Client: The target is a bacterial WYL domain-containing protein: MSSSQHRHDRLAQRLTFIITQLFKGETLSLKGLAQEFNVSVRTLQRDFNERLIYLDLDYKAGCYWLAKSQRFFRTDKDILQFASMTSMVPFFPSLDRKLISVLLDSEEAPPYLIYHEAPQHSPSLFGAFAVLTQAIIDKRCIQFLYCDTTVKGIAPYKLIYFDGHWYFCGVKVRNKTIQVFYLKEMSDVFVTQHTFIKQQEVEQLIQQPQFIMALPHFHYIKTLMMSS

The starting binder is a nanobody, numbered sequentially along its chain: EVQLVESGGGTVQPGGSLRLSCEVSGTISIINFTGWDRQAPGKQRELVATIFRTGILKYADSVKGRFAISRDKDKNTVYLEMNNLKPEDTAVYYCDVFYFDRELGALGLSWGQGTQVTVSS

Here is the predicted structure of the unmutated complex.
């Protein structure tokens, strides 16, 4: 090996380490790095100030770290939105920015223990779930196979998780009936070219407590009616 | 296919009474609940009264003690008795049914075209 190639290998290893640690959110000491890589502080200053000039770095007292503008940062609003979406908010008597930081502190065990049994997922569920999600966003009608029956002309409205099961809620365009399907039984989901305008009365009805609380009975009733 | 036909709406003076009827027809295997909701101009659709398969009744706070829901199993008809009517009860009233469609293996929620109730002096 030529000395030039050995030098390039050492430089590449050093820069890779620095970049990796910066994106993990670490603060890097010039003195510590100099010791670890057996190089001068001047060499590391060239690394940070010349070779890594495209990174937005903060510097203080011999240490570098990524500026907040360069970090992949979720806002408190984003975290609270996720907690609300996943129904975690009601588990806490209060949930504010201070409590969120406690939940996200990877260096200490959180003072909370929340237990849920995870739902069982079919491997094929990822495809249908993603397709339905996009169809709801795009407001495009769908068709699919359900329990060996082709279902057509459905305006997709909502994917609902309740009590261990995913449900798909849509409107049969022909007669404006709200229909609820057990997601596990859906296959061959096809998004058509037909669009629809979401009806506010449908949105309001599917959010009603009596509608939501009736969904677990669907599984029980289906099992009862299909056993003969 | 399920069809719902509401009737009994109309114009009444404050303090008056009306009885709404909803006839449910078509192929229904099991009814989970049936009931009434309403929508006033410029407002969101809101629950009024529900009768569950178990026989449990639920009412909106704004109508408790004034409205009564009932069902005639022989006629497949749902009733809403509305007493001591107030101007804020003015709305289109919709009958709905949440049922299991055995042929499809899915749930359905259907509602009718609505009946107008107007409470004016």
């Amino acid at each position: 090996m030529s000395s030039s190639q050995h030098r390039h290998d050492r430089l590449a290893q050093r820069l890779t380490f620095i970049i990796t640690q910066l994106f993990k959110g670490e603060t890097l000491s010039l003195k510590g790095l100099a010791q670890e890589f057996n190089v001068s502080v001047r060499t590391l200053q060239r690394d940070f100030n010349e070779r890594l000039i495209y990174l937005d770095l903060d510097y203080k007292a011999g240490c570098y770290w990524l500026a907040k503008s360069q970090r992949f940062f979720r806002t408190d609003k984003d975290i609270l939105q996720f907690a609300s979406m996943t129904s975690m908010v009601p588990f806490f008597p209060s949930l504010d920015r201070k409590l969120i930081s406690v939940l996200l502190d990877s260096e200490e065990a959180p003072p909370y223990l929340i237990y849920h049994e995870a739902p069982q997922h079919s491997p094929s569920l990822f495809g249908a779930f993603a397709v339905l999600t996009q169809a709801i966003i795009d407001k495009r009608c769908i068709q699919f196979l359900y329990c060996d029956t082709t279902v057509k002309g459905i305006a997709p409205y909502k994917l609902i998780y309740f009590d261990g099961h995913w449900y798909f809620c849509g409107v049969k365009v022909r007669n404006k009936t709200i229909q609820v399907f057990y997601l596990k039984e859906m296959s061959d989901v096809f998004v058509t070219q037909h669009t629809f305008i979401k009806q506010q009365e449908v949105e309001q009805l599917i959010q009603q407590p009596q509608f939501i609380m009736a969904l677990p009975h669907f599984h029980y009733i289906k099992t009862l009616m299909m056993s003969s | 296919e399920v069809q719902l036909v509401e009737s009994g709406g109309g114009t009444v003076q404050p303090g008056g009474s009306l009885r709404l009827s909803c006839e449910v027809s078509g192929t229904i295997s099991i009814i989970n609940f049936t009931g009434w909701d309403r929508q006033a101009p410029g407002k969101q659709r809101e629950l009024v009264a529900t009768i569950f398969r178990t026989g449990i009744l639920k009412y909106a706070d704004s109508v408790k003690g004034r409205f009564a829901i009932s069902r005639d199993k022989d006629k497949n008809t749902v009733y809403l008795e509305m007493n001591n009517l107030k101007p804020e009860d003015t709305a289109v009233y919709y009958c709905d049914v949440f049922y299991f469609d055995r042929e499809l293996g899915a749930l359905g929620l259907s509602w009718g075209q609505g009946t107008q109730v107007t409470v004016s002096s």

Consultant: All structures and binding effects here are computational predictions, not laboratory measurements.

Client: What is the expected binding outcome of Phe33Tyr, in the binder's CDR1?

Consultant: Probably improved binding, so this variant becomes the parent, the design that further swaps build on. Both rings rest against the target's helical Gln210, Phe211 and Ala214. The added hydroxyl may suit the polar Gln210, but unchanged contacts leave the gain unexplained.

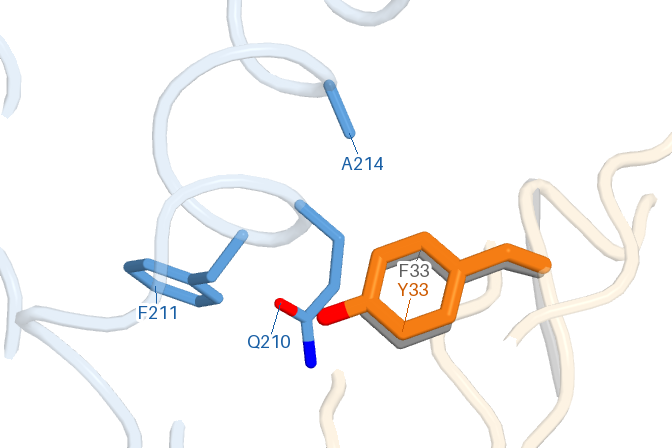
Phe33Tyr beside target Gln210, Phe211 and Ala214, with old side chains gray, new ones orange and target residues blue. These views use one predicted model apiece and draw its polar contacts as dashes; some don't hold up in repeat predictions, and the text doesn't count them.

Client: Do Asn32Gln in CDR1, plus Tyr99Trp and Gly105Leu in CDR3, compromise predicted binding relative to the parent?

Consultant: No, they roughly match it, and the parent stays. Positions 32 and 99 only graze the target before and after. Leu105 keeps glycine's backbone hydrogen bond to target Tyr146 and adds packing against Cys147 and Met225, while binder Arg45 loses packing against target Gln204.

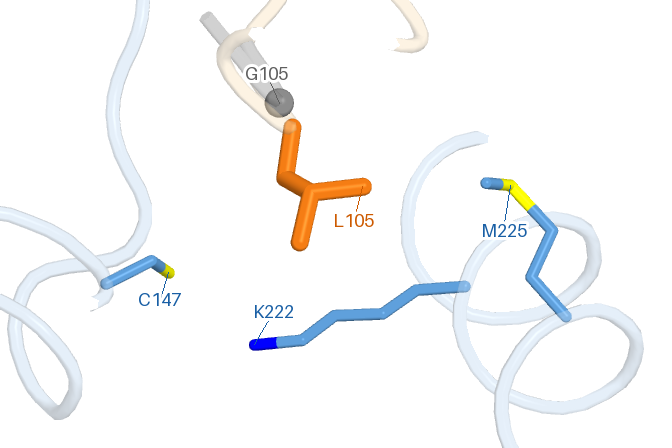
Gly105Leu with target Cys147, Lys222 and Met225.

Client: With just Asn32Gln and Tyr99Trp, is predicted binding better, worse or the same?

Consultant: About the same, so neither is kept. The larger Trp99 now leans on target Thr177, and Gln32 brushes His217 and Ile221 instead of Ala214 and His217. Omitting Gly105Leu evidently matters little here.

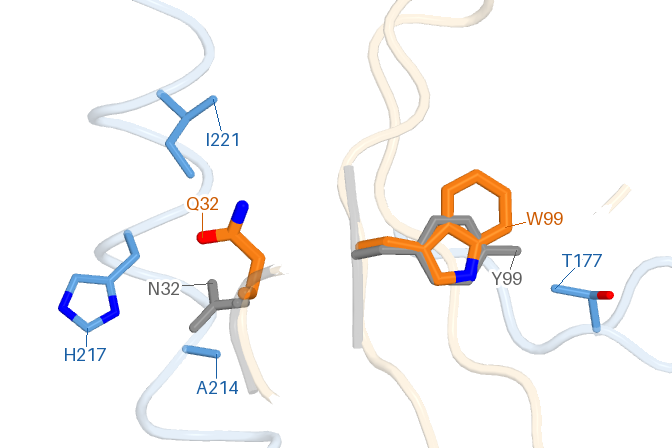
Asn32Gln and Tyr99Trp with target Thr177, Ala214, His217 and Ile221.

Client: What should I expect from Phe98Met, in CDR3?

Consultant: Probably unchanged binding, and Phe98 stays. Methionine covers target Phe211 and Ala214 as the ring does, suggesting that this patch needs hydrophobic bulk but not necessarily an aromatic group.

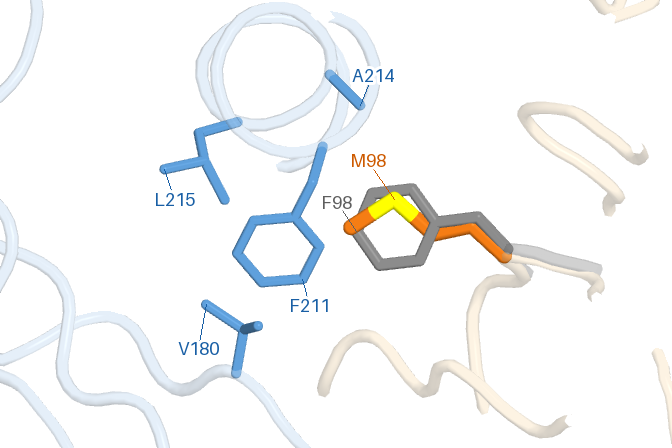
Phe98Met with target Val180, Phe211, Ala214 and Leu215.

Client: Does Asn32Gln with Gly108Ala, in CDR3, compromise binding?

Consultant: No, it's a predicted improvement, and both enter the parent. Gln32 adds a light touch on target Ile221. Ala108 skims the target strand at Thr177 and Ile178, as glycine does, and also reaches Gln179. Elsewhere, binder Phe98 gains packing on target Val180 while binder Leu107 loses it. Alanine might steady the binder's backbone along that strand, but neither swap appears alone, so credit belongs to the pair.

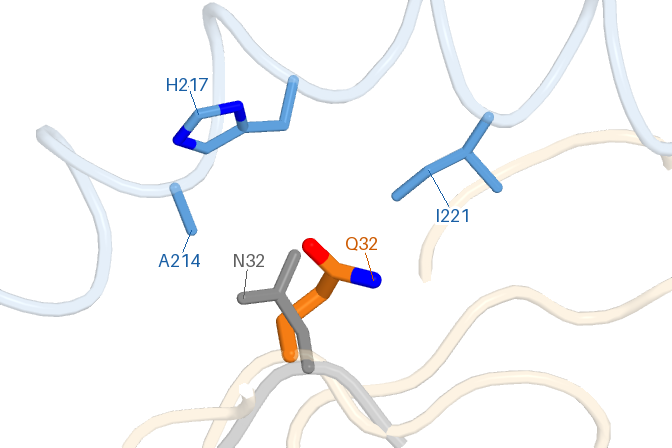
Asn32Gln with target Ala214, His217 and Ile221.

Client: How does a variant with Gln32Met, Tyr33Arg and CDR3's Phe100Tyr compare with the parent?

Consultant: Worse, by prediction, so it is dropped. Met32 sits more firmly against target His217 and Ile221, but Arg33 only grazes Gln210 and Phe211 and leaves Ala214. Tyr100 retains target Phe218, Ile221 and Lys222 but loses Met225. Charge or added polarity may suit these largely hydrophobic patches poorly, though the swaps can't be judged separately.

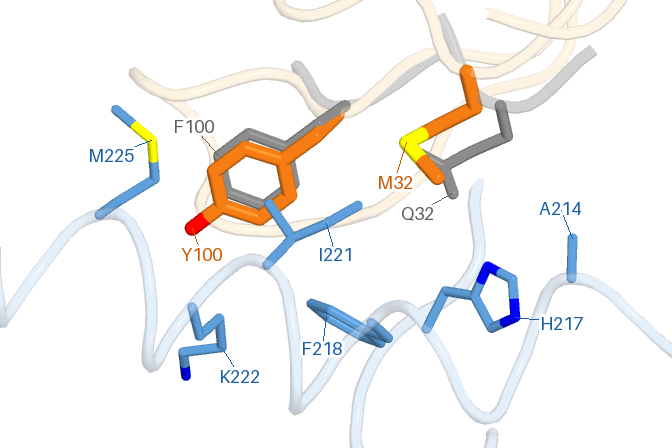
Phe100Tyr and Gln32Met with target Ala214, His217, Phe218, Ile221, Lys222 and Met225.

Client: What is the expected outcome of Tyr33Asp with Leu107Phe, in CDR3?

Consultant: Probably greatly diminished binding, and the parent stands. The variant has no reliable modelled position on the target, so its contacts can't be read. In the parent, Leu107 makes a backbone-to-backbone hydrogen bond with target Val180 and nestles against Phe218. A ring could crowd that spot, and aspartate replaces Tyr33's broad face with a small charged group. Either or both could be responsible.

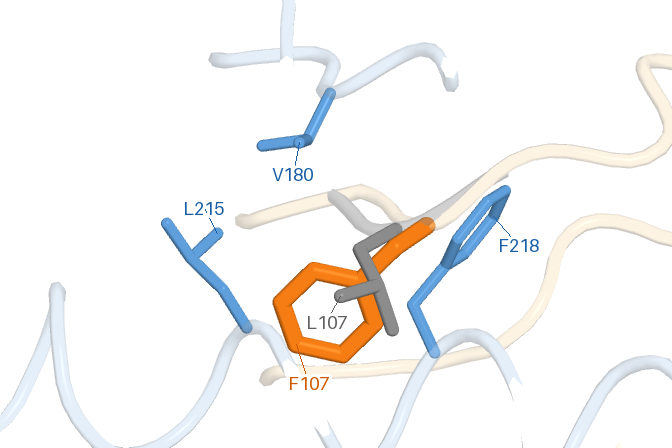
Leu107Phe with target Val180, Leu215 and Phe218.

Client: Do Ser29Thr in CDR1, Phe52Met in CDR2 and Phe98Leu compromise binding?

Consultant: No, they're predicted to roughly match the parent, which stays. Position 29 loses a faint touch on target Met225, and Met52 takes over the ring's contact with Gln210. Leu98 holds target Phe211 but gives up Val180 and Ala214. Binder Leu107 regains Val180, which may compensate.

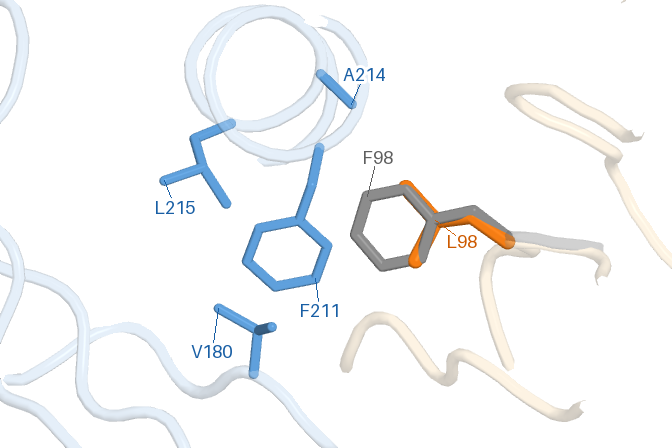
Phe98Leu with target Val180, Phe211, Ala214 and Leu215.

Client: Is predicted binding better, worse or the same with Asp96Gly, Phe100Ser and Ala108Ser, all in CDR3?

Consultant: Far worse, so none is kept. Phe100 spans the target's helical Phe218, Ile221, Lys222 and Met225, whereas serine scarcely reaches Ile221. Gly96 loses a marginal contact with target Leu205, Ser108 touches what alanine does, and binder Gly105 loses its hydrogen bond to target Tyr146. Uncovering the hydrophobic helix surface is the likeliest cause, though it isn't isolated.

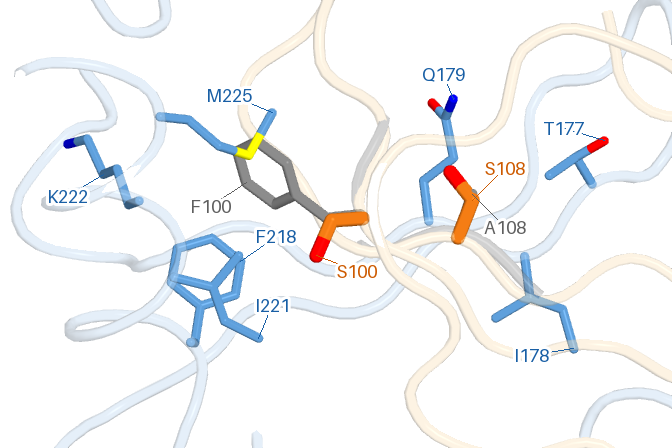
Phe100Ser and Ala108Ser with target Thr177, Ile178, Gln179, Phe218, Ile221, Lys222 and Met225.

Client: What should I expect from Thr34Met in CDR1, Lys58Leu in CDR2 and Gly105Leu?

Consultant: Probably improved binding, and all three join the parent. Position 34 makes no lasting target contact either way. Leu58 settles against target Gln210, which lysine doesn't engage, and binder Phe52 gains target Met213. Leu105 keeps the Tyr146 hydrogen bond and adds packing against target Cys147 and Met226. Broader hydrophobic contact plausibly helps, but Gly105Leu brings no clear gain in the earlier combination, so no single swap earns the credit.

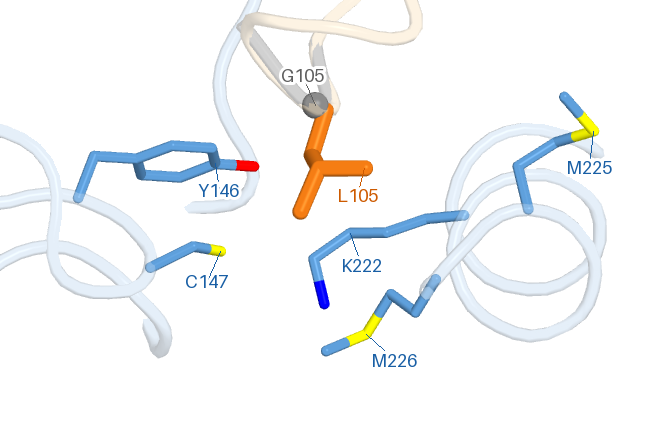
Gly105Leu with target Tyr146, Cys147, Lys222, Met225 and Met226.

Client: Do Phe98Val, Arg102Glu and Leu109Phe, all in CDR3, compromise binding?

Consultant: Yes, severely in the prediction, so the parent stays. Val98 loses target Val180 and Phe211 and only skims Ala214. Glu102 still lies against target Met225, with the charge reversed. Phe109 keeps leucine's backbone hydrogen bond to target Ile178 and its packing on Ile178 and Phe211, adding Leu205. Valine may be too short where methionine and leucine still reach Phe211, but the other swaps could contribute.

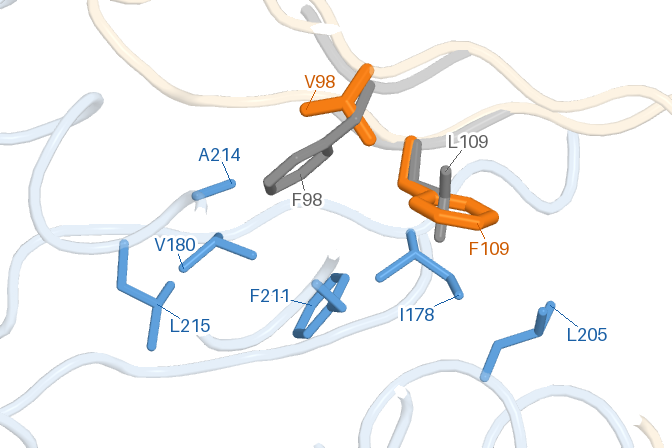
Leu109Phe and Phe98Val with target Ile178, Val180, Leu205, Phe211, Ala214 and Leu215.

Client: Is Leu104Ile, in CDR3, predicted to be better, worse or the same?

Consultant: About the same, and Leu104 stays. Leucine brushes target Tyr146 and Gln179, while isoleucine presses more closely on Gln179. Rearranging similar bulk against this polar residue seems to matter little.

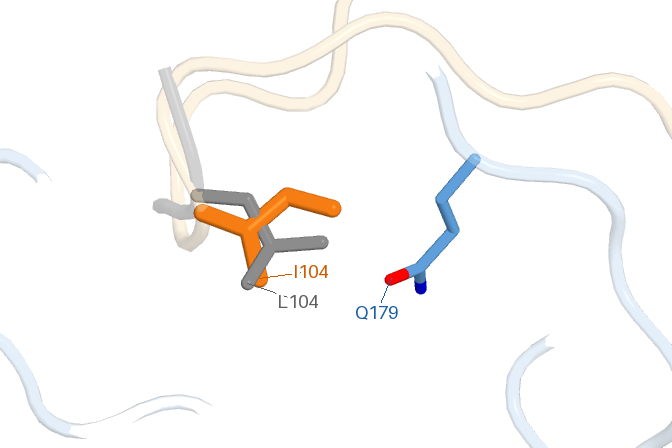
Leu104Ile with target Gln179.

Client: What is the expected outcome of Arg53Asn in CDR2, with Phe98Met and Leu104Ile?

Consultant: Probably unchanged binding, so the parent stands. Neither residue at 53 holds onto the target. Met98 keeps target Phe211 and Ala214 but loses Val180, while Ile104 meets Gln179 and binder Leu58 gains target Pro209.

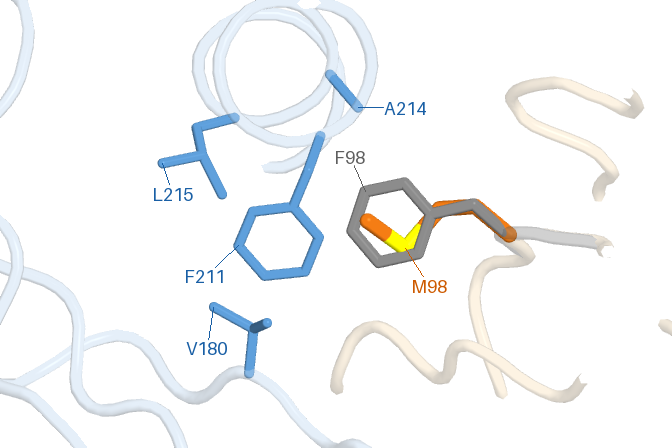
Phe98Met with target Val180, Phe211, Ala214 and Leu215.

Client: Do Phe98Met and Leu104Ile alone compromise binding?

Consultant: No, they're predicted to be about level with the parent, and aren't kept. Met98 retains only target Phe211, while Ile104 rests on Gln179 and Phe181, perhaps offsetting that. Omitting Arg53Asn changes little, consistent with its lack of contact.

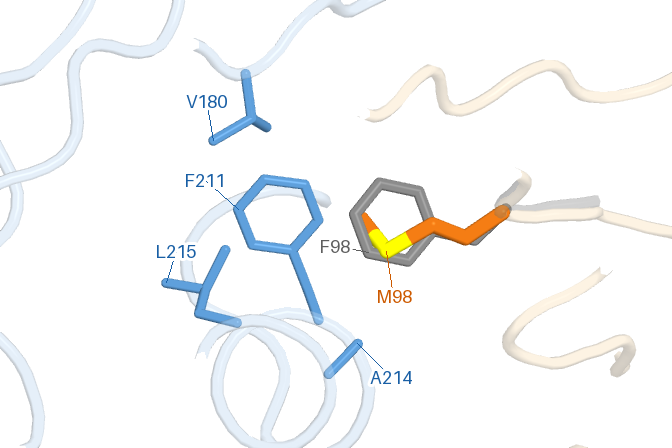
Phe98Met with target Val180, Phe211, Ala214 and Leu215.

Client: Which design is best overall?

Consultant: The one carrying Asn32Gln, Phe33Tyr, Thr34Met, Lys58Leu, Gly105Leu and Gly108Ala. It is predicted to bind far better than the start, with a confidently modelled interface: EVQLVESGGGTVQPGGSLRLSCEVSGTISIIQYMGWDRQAPGKQRELVATIFRTGILLYADSVKGRFAISRDKDKNTVYLEMNNLKPEDTAVYYCDVFYFDRELLALALSWGQGTQVTVSS

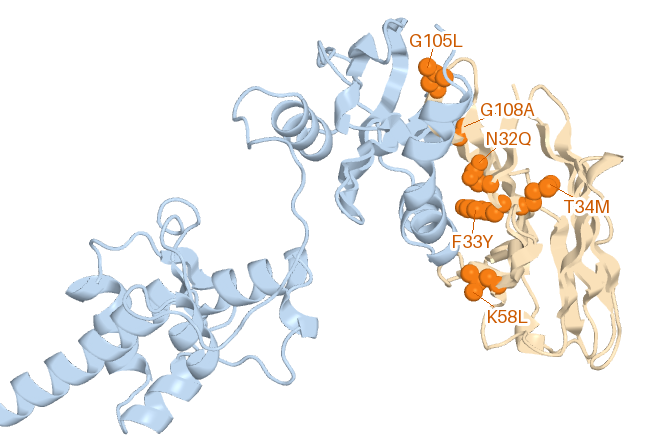
The final complex, with the target pale blue, the binder pale orange and changed side chains as orange spheres.

Client: What does this target want from a binder?

Consultant: The predictions favor hydrophobic cover for its helices and backbone pairing with its strand. On the helices, they favor binder Tyr33 over target Gln210, Phe211 and Ala214, and Phe100 across Phe218, Ile221, Lys222 and Met225. Binder position 98 suits a hydrophobic side chain that reaches target Phe211: phenylalanine, methionine or, in one combination, leucine.

Along the strand, binder Leu107 and Leu109 hydrogen-bond to the backbone of target Val180 and Ile178, with the small Ala108 between them. Binder Leu58 and Leu105 extend the packing as part of a favored combination. In the framework, Arg45 forms a salt bridge with target Glu201, and Trp111 covers target Ile178 and Leu205.

The predictions disfavor variants with charge at binder position 33, valine at 98, serine or tyrosine at 100, glutamate at 102, or phenylalanine at 107 or 109, although each appears only alongside other swaps.